# A Nanobody on NEDD8: Side Chains at a Protein Interface

The target is NEDD8, a ubiquitin-like protein; the binder is a nanobody. Residues are numbered sequentially along each chain as shown.

Target sequence: MLIKVKTLTGKEIEIDIEPTDKVERIKERVEEKEGIPPQQQRLIYSGKQMNDEKTAADYKIQGGSVLHLVLALRGGVARP

Starting nanobody: EVQLVESGGGLVQAGGSLRLSCVASGITIRNHAMAWYRQPPGNERDWVATILGGETFIADSVKGRFTVSRDNAKNTLYLQMNSLEPEDTATYYCWDINELIWGQGTLVTVSS

Co-folded model of the target and the binder:
Amino acid sequence: MLIKVKTLTGKEIEIDIEPTDKVERIKERVEEKEGIPPQQQRLIYSGKQMNDEKTAADYKIQGGSVLHLVLALRGGVARP
Amino acid sequence: EVQLVESGGGLVQAGGSLRLSCVASGITIRNHAMAWYRQPPGNERDWVATILGGETFIADSVKGRFTVSRDNAKNTLYLQMNSLEPEDTATYYCWDINELIWGQGTLVTVSS
């Protein structure tokens, strides 16, 4: 299914995913198109930041869904 | 140093209202993706609300009762909580998605 990934600057890309794809796999698809390492990516769907270990189906993502891409400013892991 | 500091929590009766504030220092949050999470006693942190790109998103469990907003002049994120219920009792955390920084939390207790 085709979905859109939108940045805060308004850029949109289209990627093809399956409902069984984990979020980490979706980030790899974004890397293929944009060259952004998955570690620097934060994906948000319907306002909720997505967990790498969950699937597109877990978030009820459908064809034509819009994900928001936010870039990690420091390229690192969240601090407690 | 980048910090997020929450305030406005406290004890409130069921049906009451509170407004939480999250003041940022060391960064400007105007164009950041910002969120509120809450952790009920003995439970995991749950997503509450997000503001990004001029859009706001509210969790279904609090939709219609809570709103999120930002005052750029004060570098402050807000959570307005209306019609509070005992199940809203939790520590509320501010989260800057761009910076990967949590606040320290503010406790909200809703009594029946």

Everything below is computational: the structures are models, and each verdict comes from a structure prediction model's interface score, not from a binding assay.

## CDR1, CDR2 and the end of CDR3

The first mutant carried N31→M in CDR1, and the modelled interaction got stronger, making it the new incumbent. Residue 31 sat at the margin of the interface, with only slight contact to the target's L8 before and after. The other changes were in the binder's CDR3: I97 gained a backbone hydrogen bond to the target's R42 and contact with Q49, while N98 exchanged its contacts with L73 for a side-chain hydrogen bond to the backbone of L71. An apolar methionine may suit the neighborhood of L8 better than a polar asparagine, but the direct contacts don't explain the gain.

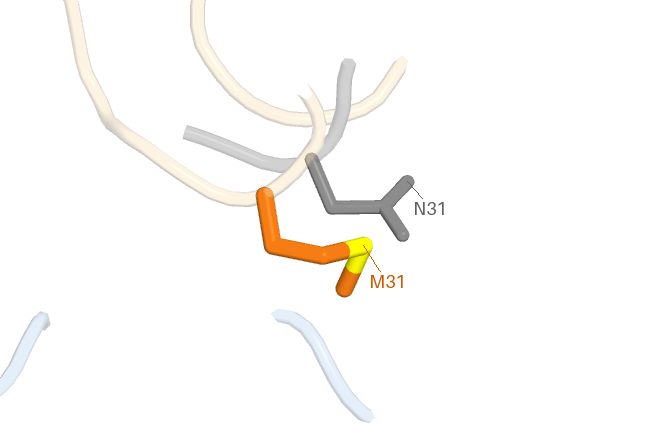
N31→M in close-up, with the old side chain in gray and the new one in orange; no target residue, which would be blue, lies close enough to be drawn. Here and below, any dashes link polar atoms that lie close in one sampled model; the description keeps to bonds found in a majority of the models.

Next came a double mutant, L52→F in CDR2 with L100→S in CDR3. It was disfavored by the calculation, so the incumbent stayed. L52 had nestled against the target's L8, I44 and H68; F52 kept all three and added V70. At position 100, a leucine lying against R42 and A78 gave way to a serine hydrogen-bonded to R42. Neither set of contacts looks poor, and the pair alone cannot show which substitution was responsible.

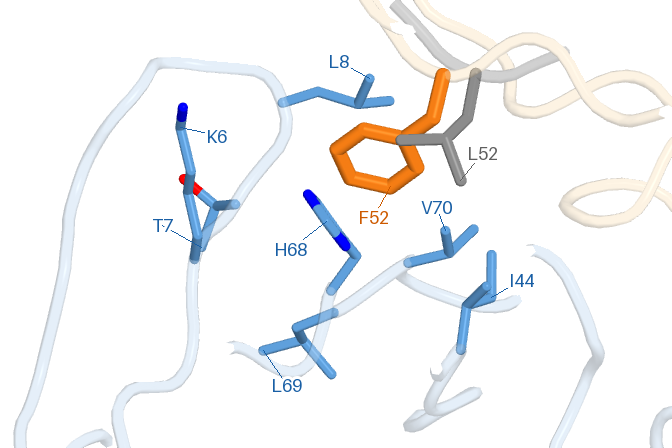
L52→F in close-up, with the target's L8, I44, H68 and V70 among the residues drawn.

Another double mutant combined F57→W in CDR2 with L100→N in CDR3. By the score it was level with the incumbent, which was retained. W57 still covered the target's S46 and G47 and also reached H68. N100, however, made only faint contact with R42 and R74, and the binder's W95 traded its hydrogen bond with Q49 for nonpolar contact. A plausible reading is that the larger aromatic surface at 57 offset what was lost elsewhere, though the two effects were not separated.

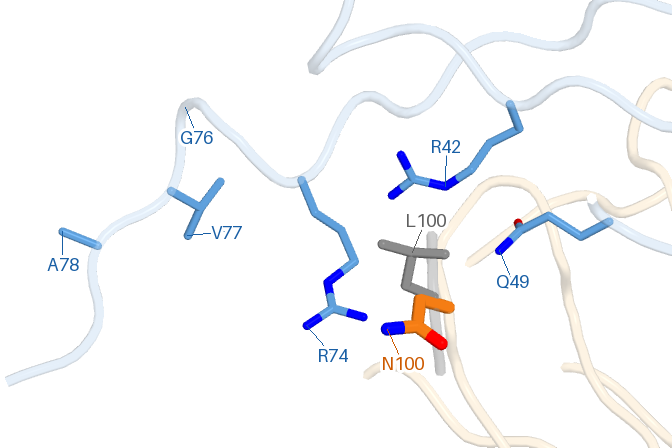
L100→N in close-up, with the target's R42, Q49, R74 and A78 among the residues drawn.

The following mutant paired M31→V in CDR1 with F57→N in CDR2. It was inferior by the computed score and was not carried forward. V31, like M31, only grazed the target's L8. N57 remained against S46 and G47, the same two residues that F57 had covered. Asparagine offers less nonpolar surface than phenylalanine, and valine less than methionine, so either substitution could have contributed to the predicted loss.

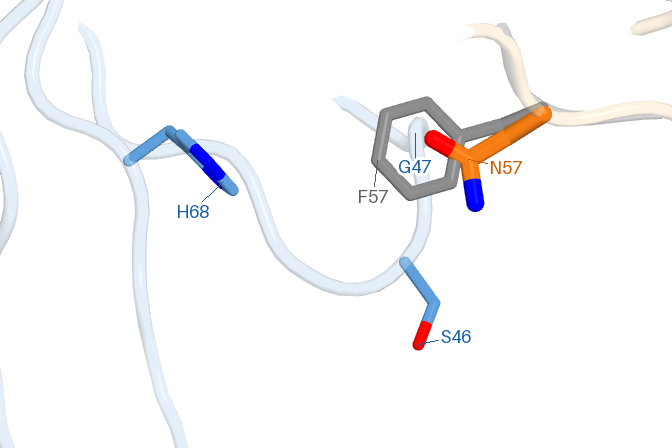
F57→N in close-up, with the target's S46, G47 and H68 drawn.

In the next mutant, H32→F in CDR1 was joined by G53→Y in CDR2. The modelled interaction became much weaker, and the incumbent held. H32 had rested on the target's L73, whereas F32 had no lasting contact with the target. Y53 did gain contact with L8, which G53 had hardly met, but the neighboring L52 lost its own hold on L8, and I97 lost its links to R42 and Q49. One inference is that a bulky tyrosine in place of glycine disturbed its surroundings, but F32 may share the blame.

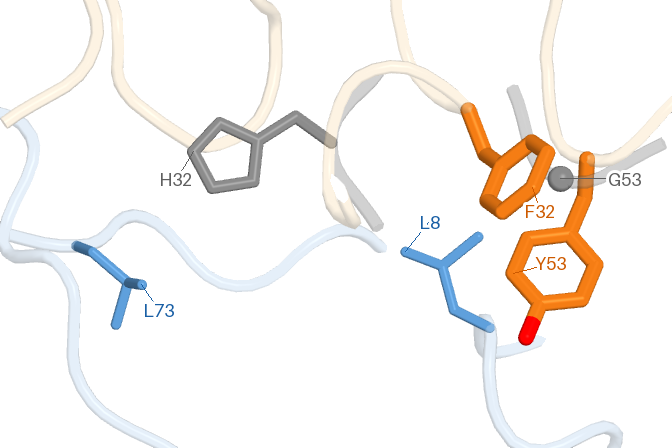
G53→Y and H32→F in close-up, with the target's L8 and L73 drawn.

## The middle of CDR3 and the G47 loop

A single substitution, I97→Y, was tested in the middle of CDR3. The calculation disfavored it, leaving the incumbent in place. I97 had lain against the target's R42, I44 and Q49, with a backbone hydrogen bond to R42. Y97 kept I44 and formed a side-chain hydrogen bond to the backbone of G47, but the contacts with R42 and Q49 disappeared, as did the hydrogen bond between the binder's W95 and Q49. The new polar contact apparently did not repay the loss of a compact aliphatic fit.

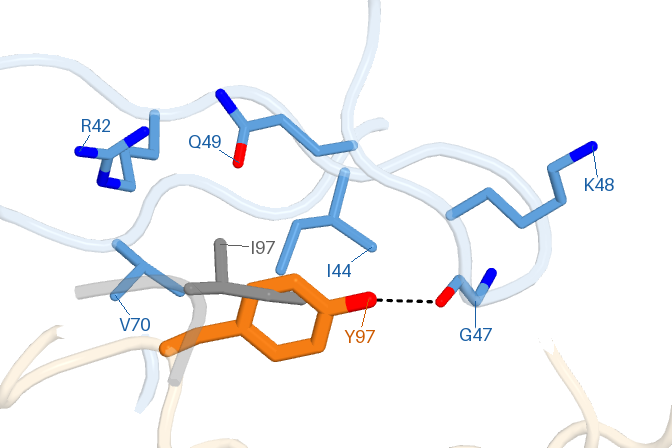
I97→Y in close-up, with the target's R42, I44, G47 and Q49 among the residues drawn.

T50→I then altered CDR2 where it met the same target loop. By the score this mutant was far inferior, and it was set aside. The side chain of T50 had made a hydrogen bond to the backbone of the target's G47 while also touching that residue. The model did not place I50 with confidence, so its contacts can't be described. Still, isoleucine's side chain cannot form hydrogen bonds, which probably accounts for at least part of the predicted loss.

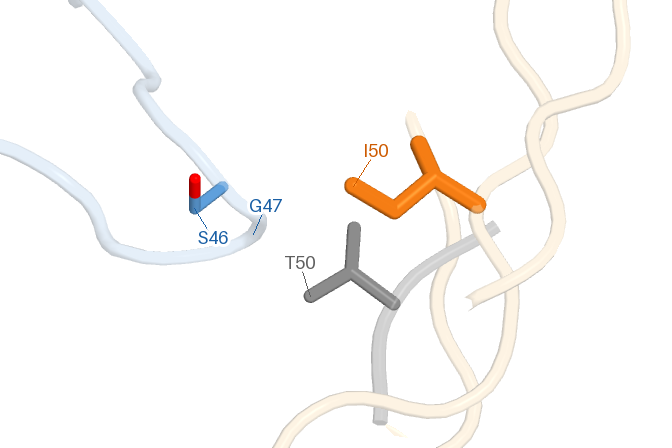
T50→I in close-up, with the target's S46 and G47 drawn.

Position 97 was revisited with I97→L. The modelled interaction was weaker than the incumbent's, so I97 remained. L97 still met the target's I44 but lost R42 and Q49, and W95 again gave up its hydrogen bond with Q49. Elsewhere, the binder's E55 formed a salt bridge with K6, F57 reached H68, and N98 touched L73. Leucine is as large and as apolar as isoleucine, so the side chain's shape seems to have mattered here, not just its greasiness.

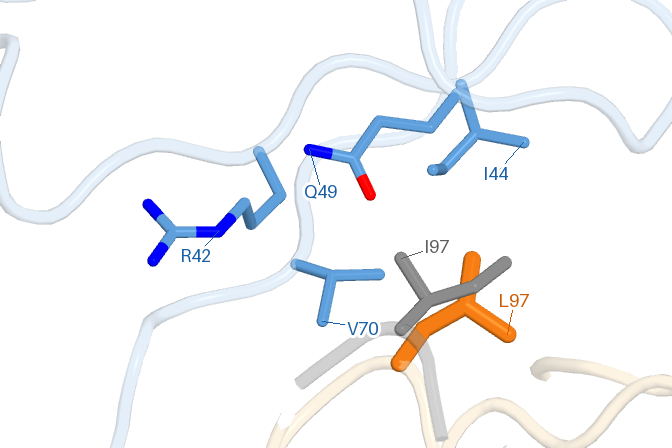
I97→L in close-up, with the target's R42, I44, Q49 and V70 drawn.

L100→S, seen earlier beside L52→F, was now tested alone. This mutant was favored by the calculation and became the incumbent. L100 had leaned on the target's R42 and A78; S100 instead formed a hydrogen bond to R42. The binder's Y37 also gained contact with P80, and N98 regained its contacts with L73, although I97 lost its backbone hydrogen bond to R42. A small polar residue probably suits the charged R42 better than leucine does. The result also suggests that L52→F was what held back the earlier pair.

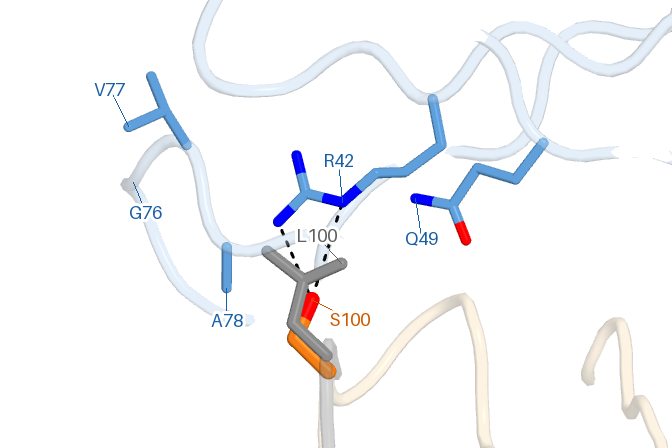
L100→S in close-up, with the target's R42, Q49 and A78 among the residues drawn.

I97→L returned, this time with E99→D beside it in CDR3. The double mutant scored below the incumbent in the calculation, and neither substitution was kept. L97 touched I44 and made a backbone hydrogen bond to R42, but lost the wider contact of I97 with R42, Q49 and V70. D99 stayed against L73 without the salt bridge that E99 had made with R74. Aspartate is shorter than glutamate, which may explain the lost salt bridge. Since I97→L had already been disfavored alone, the share due to D99 is unclear.

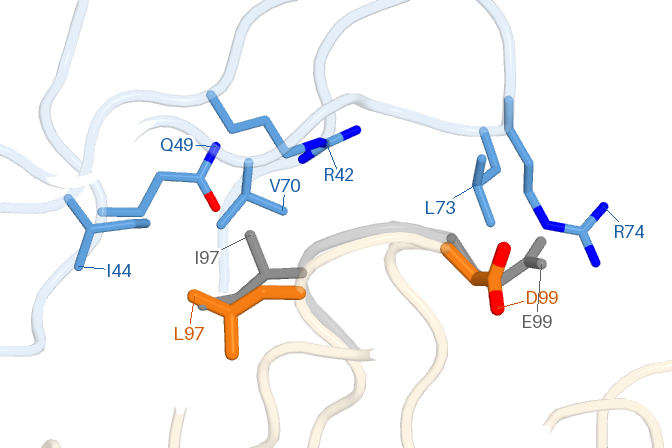
I97→L and E99→D in close-up, with the target's R42, I44, Q49, L73 and R74 among the residues drawn.

## The tip of CDR2 and the tail-facing side of CDR3

Two CDR2 substitutions, G53→H and F57→R, were made together. The modelled interaction was far weaker, and the incumbent stayed as it was. G53 had only brushed the target's L8, while F57 had covered S46 and G47. Neither H53 nor R57 was positioned confidently, so no replacement contacts can be read from the model. Exchanging an aromatic side chain for a charged one at 57 is a likely cost, but the larger residue at 53 could also have contributed.

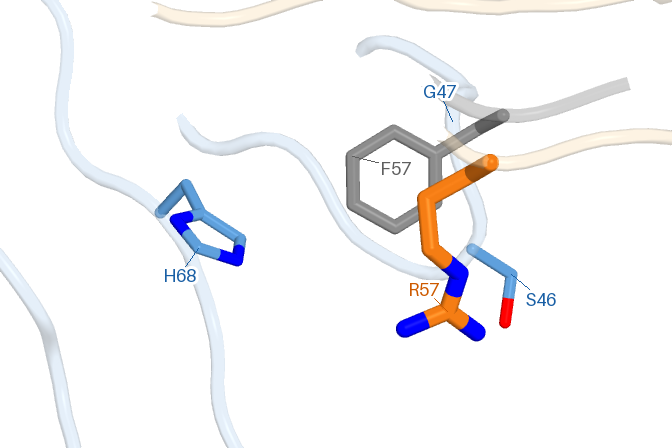
F57→R in close-up, with the target's S46, G47 and H68 drawn.

The next mutant joined N98→M to E99→F in CDR3. It was superior by the computed score and took over as the incumbent. N98 had touched the target's V70 and L73 and hydrogen-bonded to the backbones of L71 and L73. M98 kept the L73 backbone pairing, gave up the link to L71, and extended its nonpolar contact to L8. F99 replaced E99's salt bridge with contact across L73 and R74, plus a backbone hydrogen bond to R74. The binder's H32 also settled against L73. More apolar surface facing L8, V70 and L73 is a reasonable explanation, but the pair's gain can't be divided.

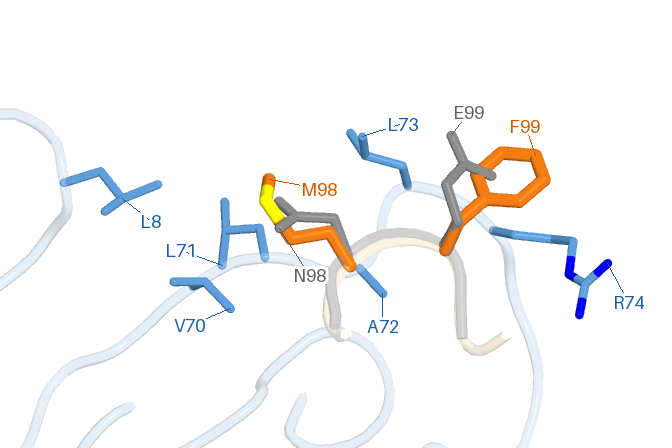
N98→M and E99→F in close-up, with the target's L8, V70, L71, L73 and R74 among the residues drawn.

## From CDR1 to CDR3 across V70

A33→S made a small change in CDR1. By the calculation it was strongly disfavored, and A33 was kept. Both alanine and serine rested against the target's V70, so the listed contact does not reveal the difference. Serine does add a polar hydroxyl group beside an apolar valine, and that mismatch may be the reason for the large predicted loss.

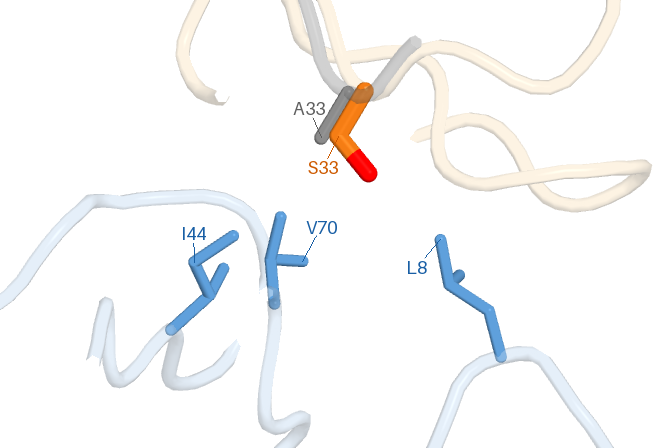
A33→S in close-up, with the target's L8, I44 and V70 drawn.

L52→I in CDR2 was then combined with F99→A in CDR3. The score hardly distinguished this mutant from the incumbent, which stayed. I52 kept H68 but lost the target's L8 and I44, and A99 had only light contact with L73 where F99 had covered L73 and R74. Meanwhile, E55 formed a salt bridge with K6, and F57 extended to H68. These new contacts may have balanced the lost apolar ones, but the separate effects remain unknown.

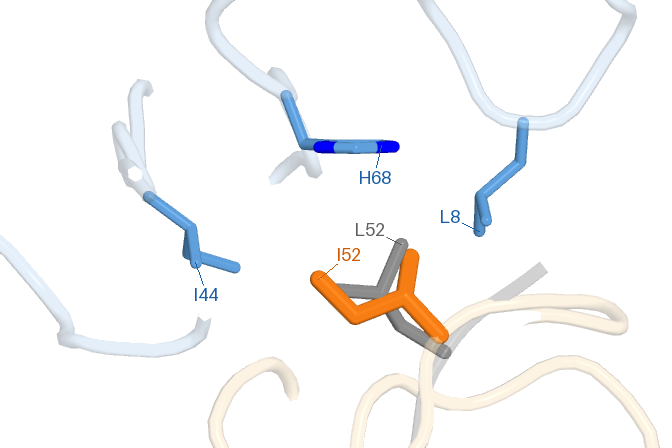
L52→I in close-up, with the target's L8, I44 and H68 drawn.

I97→S placed a small polar residue in the middle of CDR3. The modelled interaction weakened greatly, and the incumbent was unchanged. I97 had spanned the target's R42, I44 and Q49; the position of S97 was too uncertain to assign contacts. Serine has far less nonpolar surface to offer I44, a probable source of the loss.

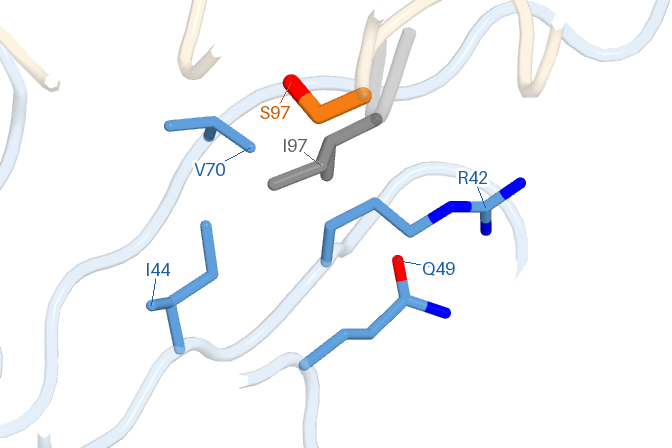
I97→S in close-up, with the target's R42, I44, Q49 and V70 drawn.

I97→Y was also combined with F99→A. This double mutant was inferior by the computed score, and the incumbent remained. Y97 met I44 and Q49, with a backbone hydrogen bond to R42 and a side-chain one to the backbone of G47. Yet A99 made only light contact with L73 and R74, H32 left L73, and W95 lost its hydrogen bond with Q49. I97→Y had also been disfavored alone, so it probably contributed here, though A99's part is not isolated.

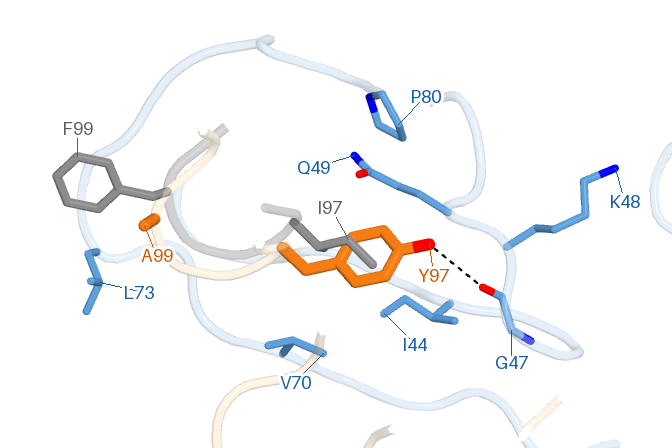
I97→Y and F99→A in close-up, with the target's I44, G47, Q49 and L73 among the residues drawn.

## The resulting nanobody

The best design overall carried N31→M, L100→S, N98→M and E99→F, and its modelled interaction was far stronger than that of the starting nanobody.

Best nanobody: EVQLVESGGGLVQAGGSLRLSCVASGITIRMHAMAWYRQPPGNERDWVATILGGETFIADSVKGRFTVSRDNAKNTLYLQMNSLEPEDTATYYCWDIMFSIWGQGTLVTVSS

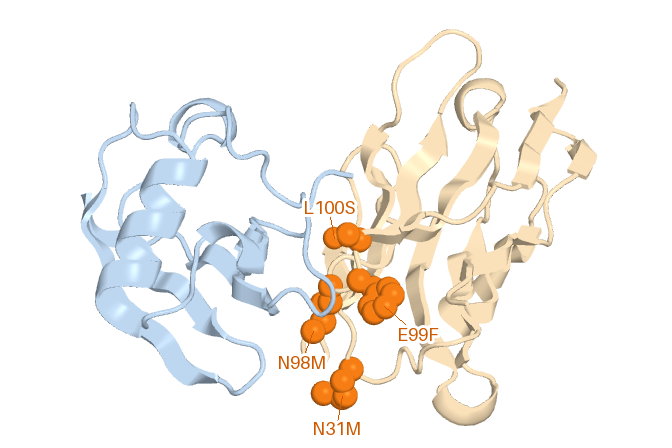
The whole complex, with the target in pale blue, the binder in pale orange, and the side chains that differ from the start shown as orange spheres.

## What NEDD8 wants from a binder

The predictions favor an apolar center flanked by well-placed polar contacts. Isoleucine at 97 was the clearest requirement: leucine, tyrosine and serine were each disfavored there as single substitutions. The position seems to need a compact aliphatic side chain that reaches the target's I44, R42 and Q49 together. Alanine at 33, against V70, should stay small and apolar, since even serine was costly.

At 52, leucine is the safest choice. Phenylalanine appeared unfavorable once its partner had succeeded alone, while isoleucine was tolerated only in a pair. Methionine at 98 and phenylalanine at 99 were favored together near L8, V70 and L73; alanine at 99 matched them only alongside L52→I. Methionine was also favored at 31, for reasons the contacts leave open.

Polar groups paid off in specific places. Threonine at 50 should keep its side-chain hydrogen bond to the backbone of G47, and serine at 100 suits R42 better than leucine. At 57, an aromatic residue over S46 and G47 is the prudent choice: tryptophan was tolerated in a pair, whereas asparagine and arginine appeared only in disfavored pairs. Glycine at 53 is best left alone, because both bulkier replacements came in strongly disfavored pairs, though neither was tested by itself.

The things to avoid, then, are polar substitutions against I44 or V70, loss of the hydrogen bond to G47, and added bulk at 53. These remain computed preferences, and only experiment can show whether any of these nanobodies binds.